The target is the ABC protein of a Cutibacterium nitrate ATP-binding cassette transporter, possibly a single domain of it: MLIQRANVTDIWFEDDEALVIVDDAIFRLSPLAVAIWDVLETPLEFDELGRELEALVGPPPDGTLTEALTSFVGTMTLNGILMKT

The starting binder is a nanobody (VHH): EVQLVESGGRLVRTGGSLRLSCAASGFTISTYAMGWFRQAPGKEREVVAAITPRYGRAWHADFVKGRFTISRDNAKNTVYLQMNSLKPEDTAVYYCAAVGDVDYPVGGGGYDYWGQGTQVTVSS

A model of the two together, with the target as the first chain:
């Protein structure tokens, strides 16, 4: 199963954050969500996404990257920012 | 308690100008992305403009580009929408909202992300 960027209405970057317009909703992407978006310039499997993200931002000091990634990908998919294929 | 209170909506003639204000309390606006939305009778609500939290960079929908400008005053904890060259199709109730992010579910923790709205009416 591949994870990829959805077809959002617009996205605006401010340093390590972004605003995303999806239909008639606005979402703010935190730095970790922006990193996920950036890595997904090409579609990736979840495990590959995890490896690319860790290479970019490093391992978390007090949690697992897998838990955070699962939560972020889930929320971003639910909100139409990412999609699974 | 979070509150967003819009003000400044009124009747104006085509070609006129108007500035809307959205005063926030219970949070610091520079830590949230803020947006302006509108809903005309019989139409779906649509996003008009947004402003980023840290540096206050503005985004505007294509249908208002060059006419509307979002801005904010952090000292007054207030977001503005300057509306120029108004047209009858700009007639709507305008809402201010604090925009959630992907990291933290918005609206689930008791926050009110919407104001009550302010009516803008543009006559021909």
């Amino acid at each position: 199963m591949l994870i990829q960027r959805a077809n959002v209405t617009d996205i605006w970057f401010e340093d390590d954050e972004a605003l995303v317009i999806v239909d008639d909703a606005i979402f703010r992407l935190s730095p970790l969500a922006v990193a996920i978006w950036d890595v997904l310039e090409t579609p990736l499997e979840f495990d590959e996404l995890g490896r690319e993200l860790e290479a970019l931002v490093g391992p978390p000091p007090d949690g697992t990257l897998t838990e955070a990634l699962t939560s972020f990908v889930g929320t971003m998919t639910l909100n139409g920012i990412l999609m699974k294929t | 308690e979070v509150q967003l209170v819009e003000s400044g909506g009124r009747l104006v003639r085509t070609g006129g100008s108007l500035r809307l204000s959205c005063a926030a309390s219970g949070f610091t606006i520079s830590t949230y992305a803020m947006g302006w939305f509108r809903q005309a009778p019989g139409k779906e609500r649509e996003v008009v403009a947004a402003i980023t939290p840290r540096y206050g960079r503005a985004w505007h929908a294509d249908f208002v580009k060059g006419r509307f400008t979002i801005s904010r005053d952090n000292a007054k904890n207030t977001v503005y929408l300057q509306m120029n060259s108004l047209k009858p199709e700009d007639t709507a109730v305008y809402y201010c909202a604090a925009v959630g992010d992907v990291d933290y579910p918005v609206g689930g923790g008791g926050y009110d992300y919407w104001g009550q709205g302010t009516q803008v009416t543009v006559s021909s």

The site centers on target strands that present W12, L19, I21 and I26, bordered by acidic D10, E14, D15 and E17, basic R28 and a helical segment around M76. The binder's CDR2 lies along target residues 12 to 15, its framework covers target I26, and CDR1 and CDR3 meet target R28. Numbering is sequential along each chain and follows no antibody scheme; below, residues belong to the binder unless assigned to the target. All structures and binding effects are computed, and none was measured.

Replacing T with V at position 31 and R with Y at position 57 is predicted to be deleterious. In the starting design, the T31 backbone hydrogen bonds to target R28, while R57 rests on target W12 and bonds to the target F13 backbone. The variant cannot be placed reliably, so neither replacement can be singled out.

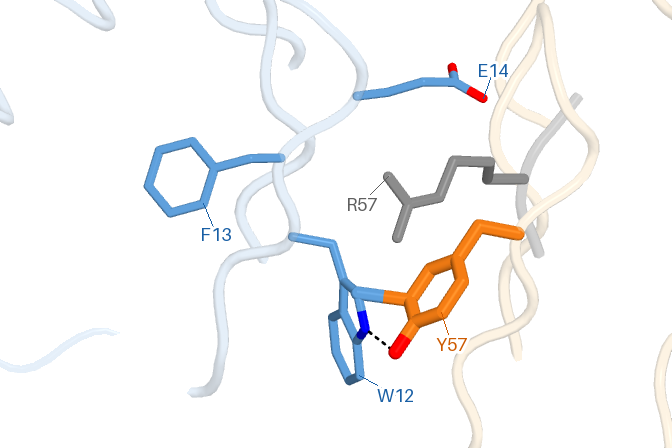
R to Y at position 57, with the old side chain gray, the new one orange and target W12, F13 and E14 blue. In every panel, a dashed line is a polar contact in that particular model; the text counts only contacts that most of the models share.

The variant with T to S at position 52 and W to I at position 59 underperforms in silico. T52 hydrogen bonds to target E14 and touches target L19, while W59 bonds to target D10 and covers target W12 and I21. No dependable pose emerges, but both replacements remove nonpolar surface, and isoleucine lacks the indole's hydrogen bond donor.

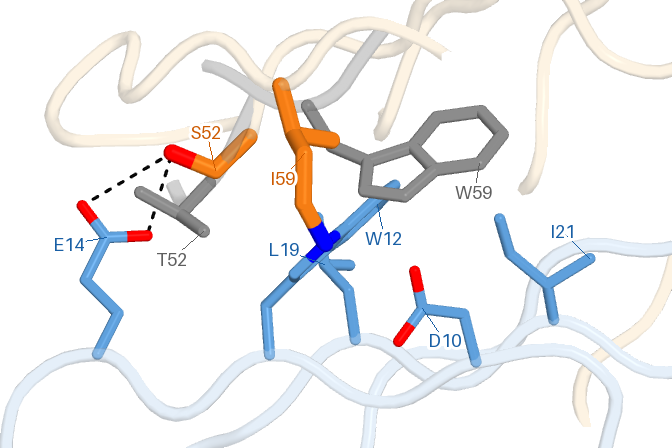
T to S at position 52 and W to I at position 59, near target D10, W12 and E14.

With G to N at position 100 and V to A at position 102, predicted binding is reduced. Both original residues pair their backbones with that of target R28, and V102 also contacts target L29 and M76. The new arrangement is uncertain; lost glycine flexibility or a smaller hydrophobic side chain could be responsible.

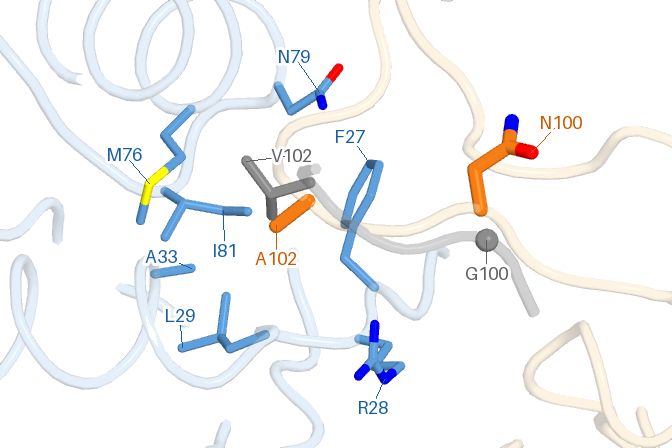
G to N at position 100 and V to A at position 102, near target R28, L29 and M76.

Y to N at position 55 is predicted to be deleterious. Y55 lies against target E14 and D15, hydrogen bonding to the former through its backbone and to the latter through its side chain. The variant has no convincing pose, and asparagine may be too short to preserve this coverage.

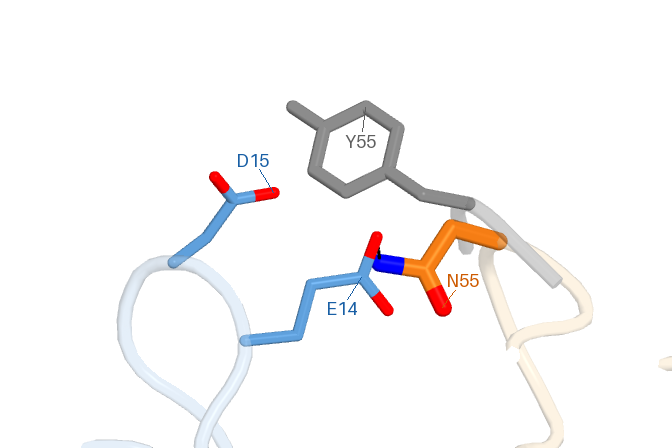
Y to N at position 55, beside target E14 and D15.

A to L at position 58 underperforms in silico, leaving the starting sequence as the working design. A58 only grazes target W12, and the leucine variant cannot be positioned with confidence. The contacts do not explain this result.

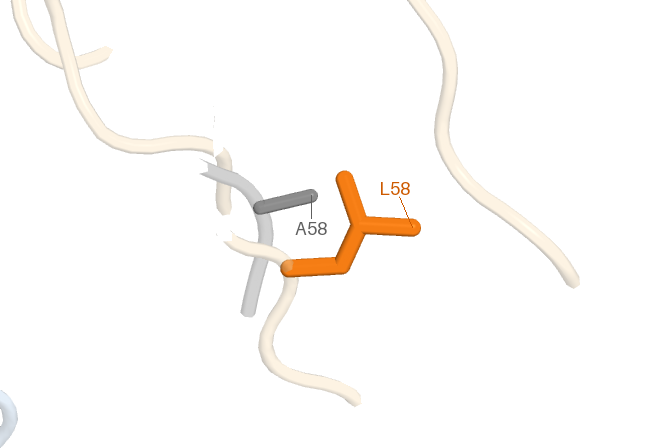
A to L at position 58, with no target residue near enough to draw.

D to Y at position 101 is predicted to be beneficial and enters the working design. Aspartate contacts only target R28, whereas tyrosine hydrogen bonds to target E17 and R28 and also spreads over target L29 and S30. Neighboring V102 gains contact with target F27 and N79. A broad ring with a polar tip appears to suit this partly charged surface.

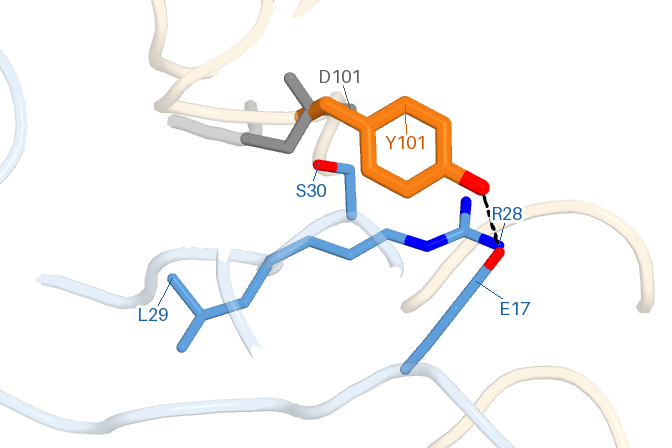
D to Y at position 101, with target E17, R28, L29 and S30.

For Y to N at position 101 with D to E at position 103, predicted binding is reduced. N101 retains contact with target R28 alone. E103 still hydrogen bonds to target S30 and touches target F72, but loses aspartate's contacts with the target S30 backbone and target A33. Thinner CDR3 contact at either position probably contributes.

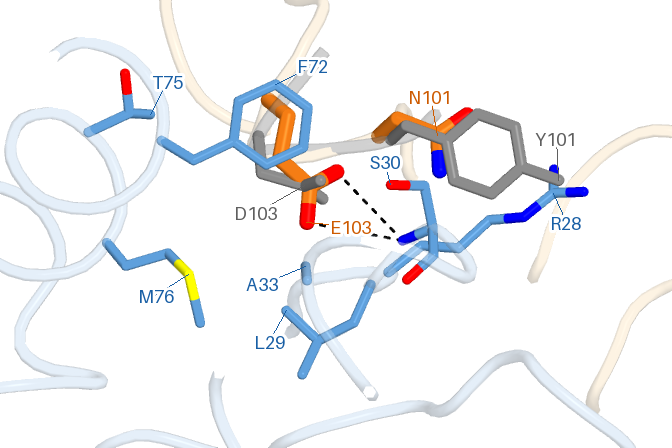
Y to N at position 101 and D to E at position 103, near target R28, S30 and F72.

The combination of P to S at position 53 and Y to K at position 55 outperforms the working design in silico, and both replacements are kept. Where proline leans on target R28, serine hydrogen bonds to it and also makes a backbone bond to target E14. K55 preserves tyrosine's contacts with target E14 and forms a salt bridge with target D15. A freed backbone amide and a complementary charge could each help along this acidic stretch.

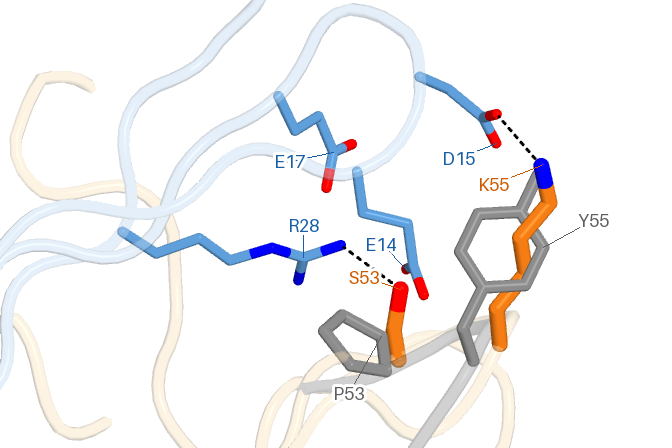
P to S at position 53 and Y to K at position 55, near target E14, D15 and R28.

W to Y at position 59 with Y to V at position 101 is predicted to be strongly deleterious. W59 and Y101 each combine broad packing with a hydrogen bond, to target D10 and E17 respectively. No reliable complex results. Valine cannot supply such a side-chain bond, and tyrosine may not match the indole's geometry.

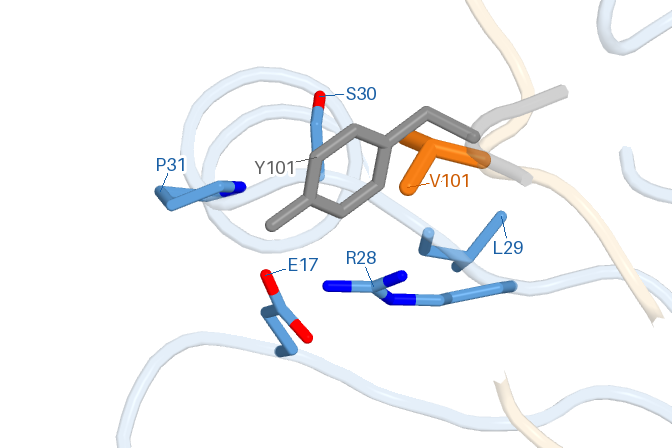
Y to V at position 101, near target E17, R28, L29 and S30.

With T to N at position 52 and D to M at position 103, predicted binding is greatly reduced. T52 fits among target W12, E14 and L19, and D103 hydrogen bonds to target S30. The variant's placement is unresolved, although asparagine may fit the threonine site poorly and methionine gives up the polar carboxylate.

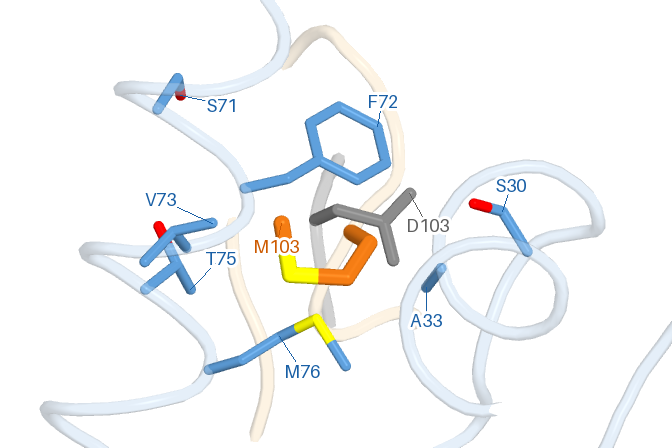
D to M at position 103, near target S30, A33 and F72.

The variant carrying S to R at position 53 and G to E at position 100 underperforms in silico. R53 forms salt bridges with target D15 and E17, and E100 forms one with target R28, which glycine now only brushes. However, R53 puts positive charge beside target R28 in place of serine's hydrogen bond, A33 loses target L19, and A50 and T52 lose target W12. These costs seem to outweigh the added ion pairs.

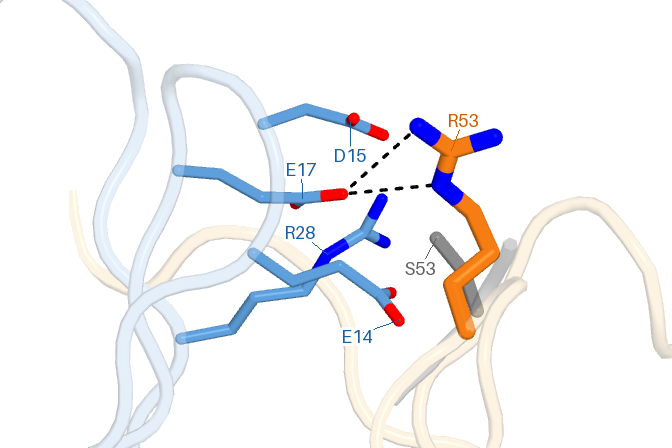
S to R at position 53, among target E14, D15, E17 and R28.

Together, R to H at position 54 and W to I at position 59 sharply reduce predicted binding. R54 forms salt bridges with target D15, D16 and E17, which a mostly neutral histidine is unlikely to maintain. Isoleucine removes the ring spanning target D10, W12 and I21. Without a trustworthy pose, either loss remains a possible cause.

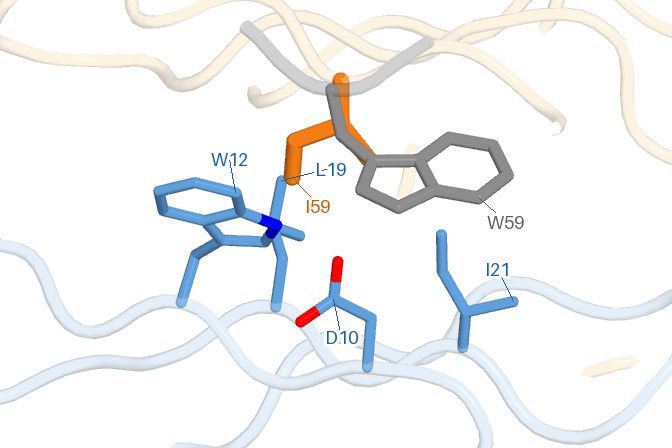
W to I at position 59, near target D10, W12, L19 and I21.

T to H at position 52 is predicted to be deleterious. Histidine keeps the hydrogen bond to target E14 and the contact with target L19, but trades target W12 for target E17. Since the paired serine and asparagine variants also underperform, threonine's compact, branched shape may be preferred here.

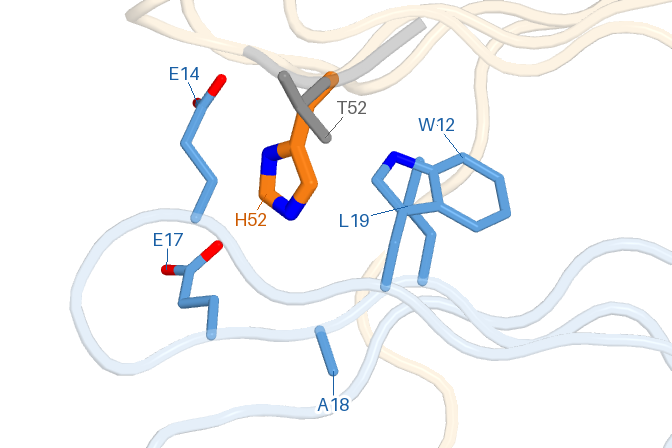
T to H at position 52, among target W12, E14, E17 and L19.

After K to S at position 55, predicted binding is reduced. Serine hydrogen bonds to target E14 but loses lysine's packing there and its salt bridge to target D15; the G56 backbone bond to target E14 also disappears. As with asparagine, the likely problem is reach, which tyrosine and lysine both provide.

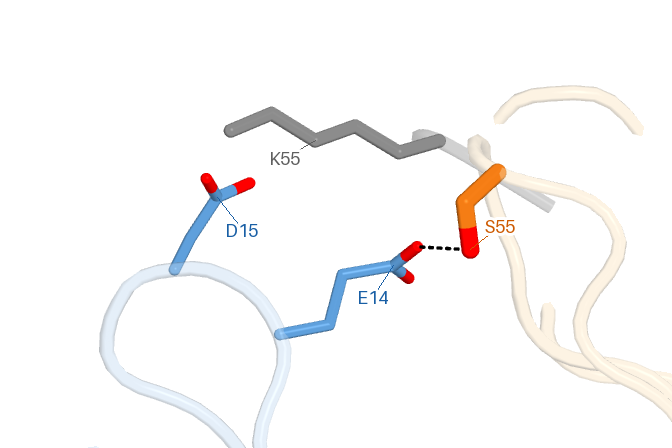
K to S at position 55, beside target E14 and D15.

Y to F at position 111 markedly underperforms in silico. Both rings rest against target I26, but only tyrosine hydrogen bonds to its backbone. A50 also loses contact with target I26, and G56 with target E14. Because only a hydroxyl is removed, its bond probably helps to seat the wider interface.

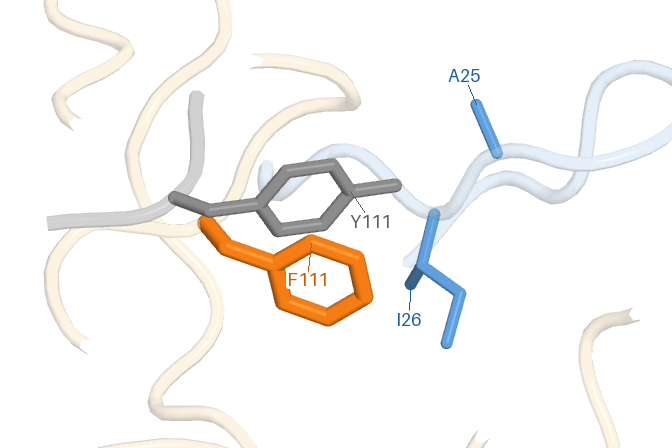
Y to F at position 111, beside target A25 and I26.

Pairing I to V at position 51 with W to F at position 59 is predicted to be strongly deleterious. Either residue at position 51 scarcely meets target L19. F59 still covers target W12 and I21 but cannot hydrogen bond to target D10, and K55 loses its salt bridge to target D15. The missing indole is the likelier cause, although it is not tested alone.

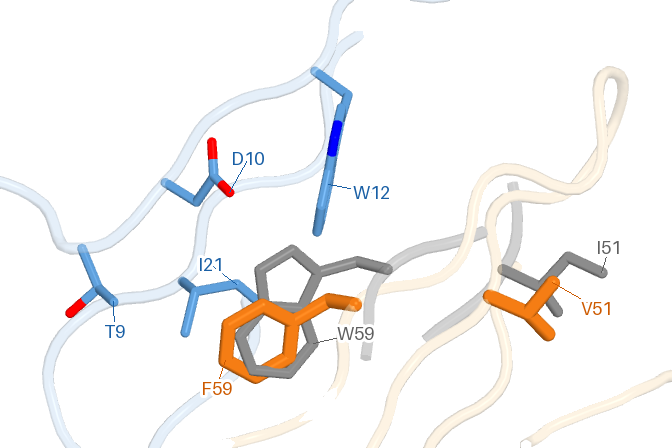
I to V at position 51 and W to F at position 59, with target D10, W12 and I21.

With A to Q at position 33 and R to V at position 57, predicted binding falls steeply. Binder A33 touches target L19, and R57 bonds to target W12 and the target F13 backbone. No credible pose is found. Valine, like tyrosine earlier, may fail to reproduce arginine's bonding, but glutamine could also contribute.

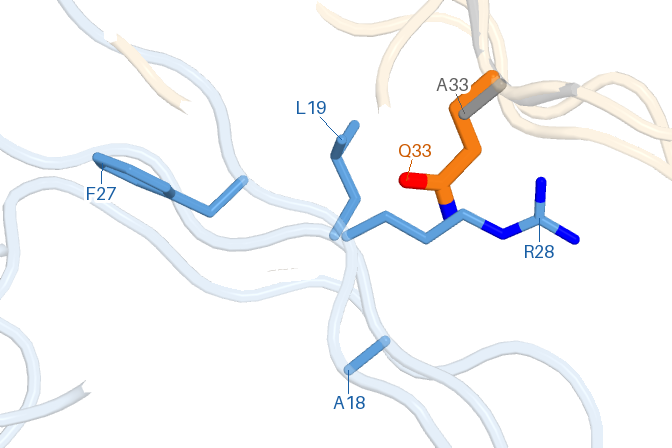
A to Q at position 33, near target A18, L19, F27 and R28.

A to F at position 33 with R to G at position 54 is predicted to be roughly neutral, and neither is kept. Phenylalanine extends alanine's contact with target L19 to target A18 and R28. Glycine forfeits arginine's backbone bond to target E14 and its salt bridges to target D15, D16 and E17. Gain and loss may offset each other.

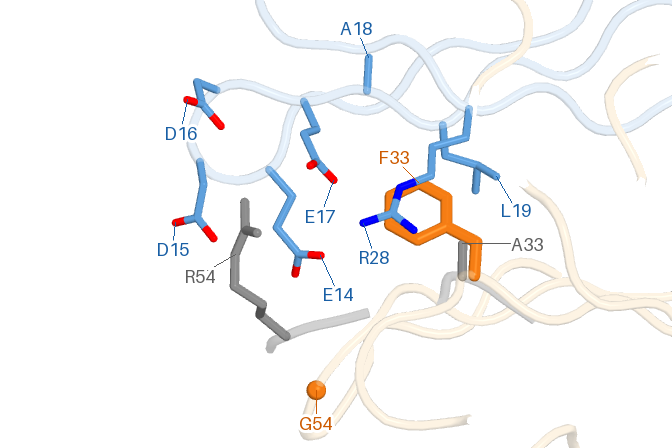
A to F at position 33 and R to G at position 54, near target D15, E17, L19 and R28.

For T to N at position 31 with V to L at position 102, predicted binding is improved, and both join the working design. Each position keeps its backbone bond to target R28. Leucine retains contact with target F27 and also reaches target T75, while D103 loses its bond to target S30. The longer hydrophobic side chain is a plausible source of the gain, but its effect is not separated from that of N31.

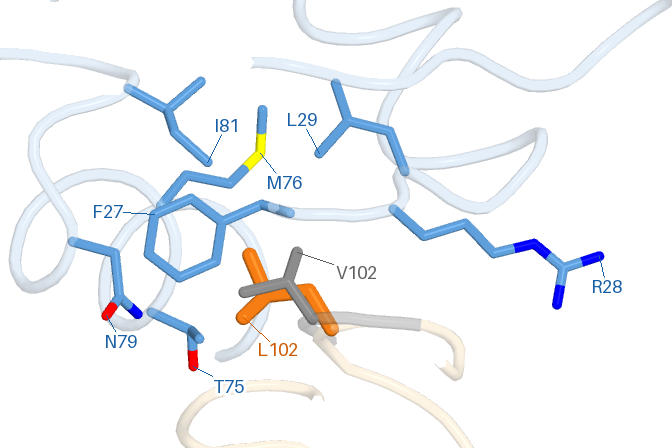
V to L at position 102, near target F27, R28 and T75.

The best design overall carries N31, S53, K55, Y101 and L102: EVQLVESGGRLVRTGGSLRLSCAASGFTISNYAMGWFRQAPGKEREVVAAITSRKGRAWHADFVKGRFTISRDNAKNTVYLQMNSLKPEDTAVYYCAAVGYLDYPVGGGGYDYWGQGTQVTVSS

It far outperforms the starting design in silico, and its interface is modelled with moderate confidence.

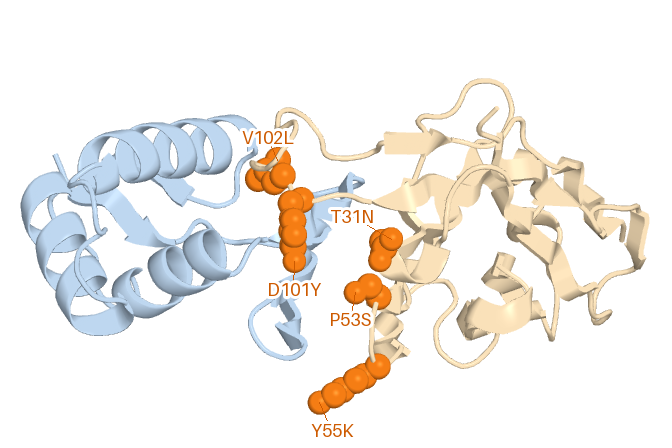
The whole final complex, with the target pale blue, the binder pale orange and side chains that differ from the start as orange spheres.

Against this target, the predictions favor aromatic side chains that both pack and hydrogen bond: Y101 by target E17 and R28, Y111 at target I26, and W59 across target D10, W12 and I21. Single replacements support both tyrosines, whereas the evidence for W59 comes only from pairs. Along the acidic stretch, they favor compact T52, backbone bonds from positions 53 to 55 to target E14, and a long side chain at position 55, such as lysine, that reaches target D15. Paired replacements also support keeping R57 by the target F13 backbone and placing leucine at position 102, against target F27 and T75.

The predictions disfavor short side chains at positions 55 and 101, histidine at position 52, and removal of the hydrogen bond donor at position 111 or, probably, position 59. Extra salt bridges are not expected to help when they bring positive charge beside target R28 and cost packing against target W12 and L19.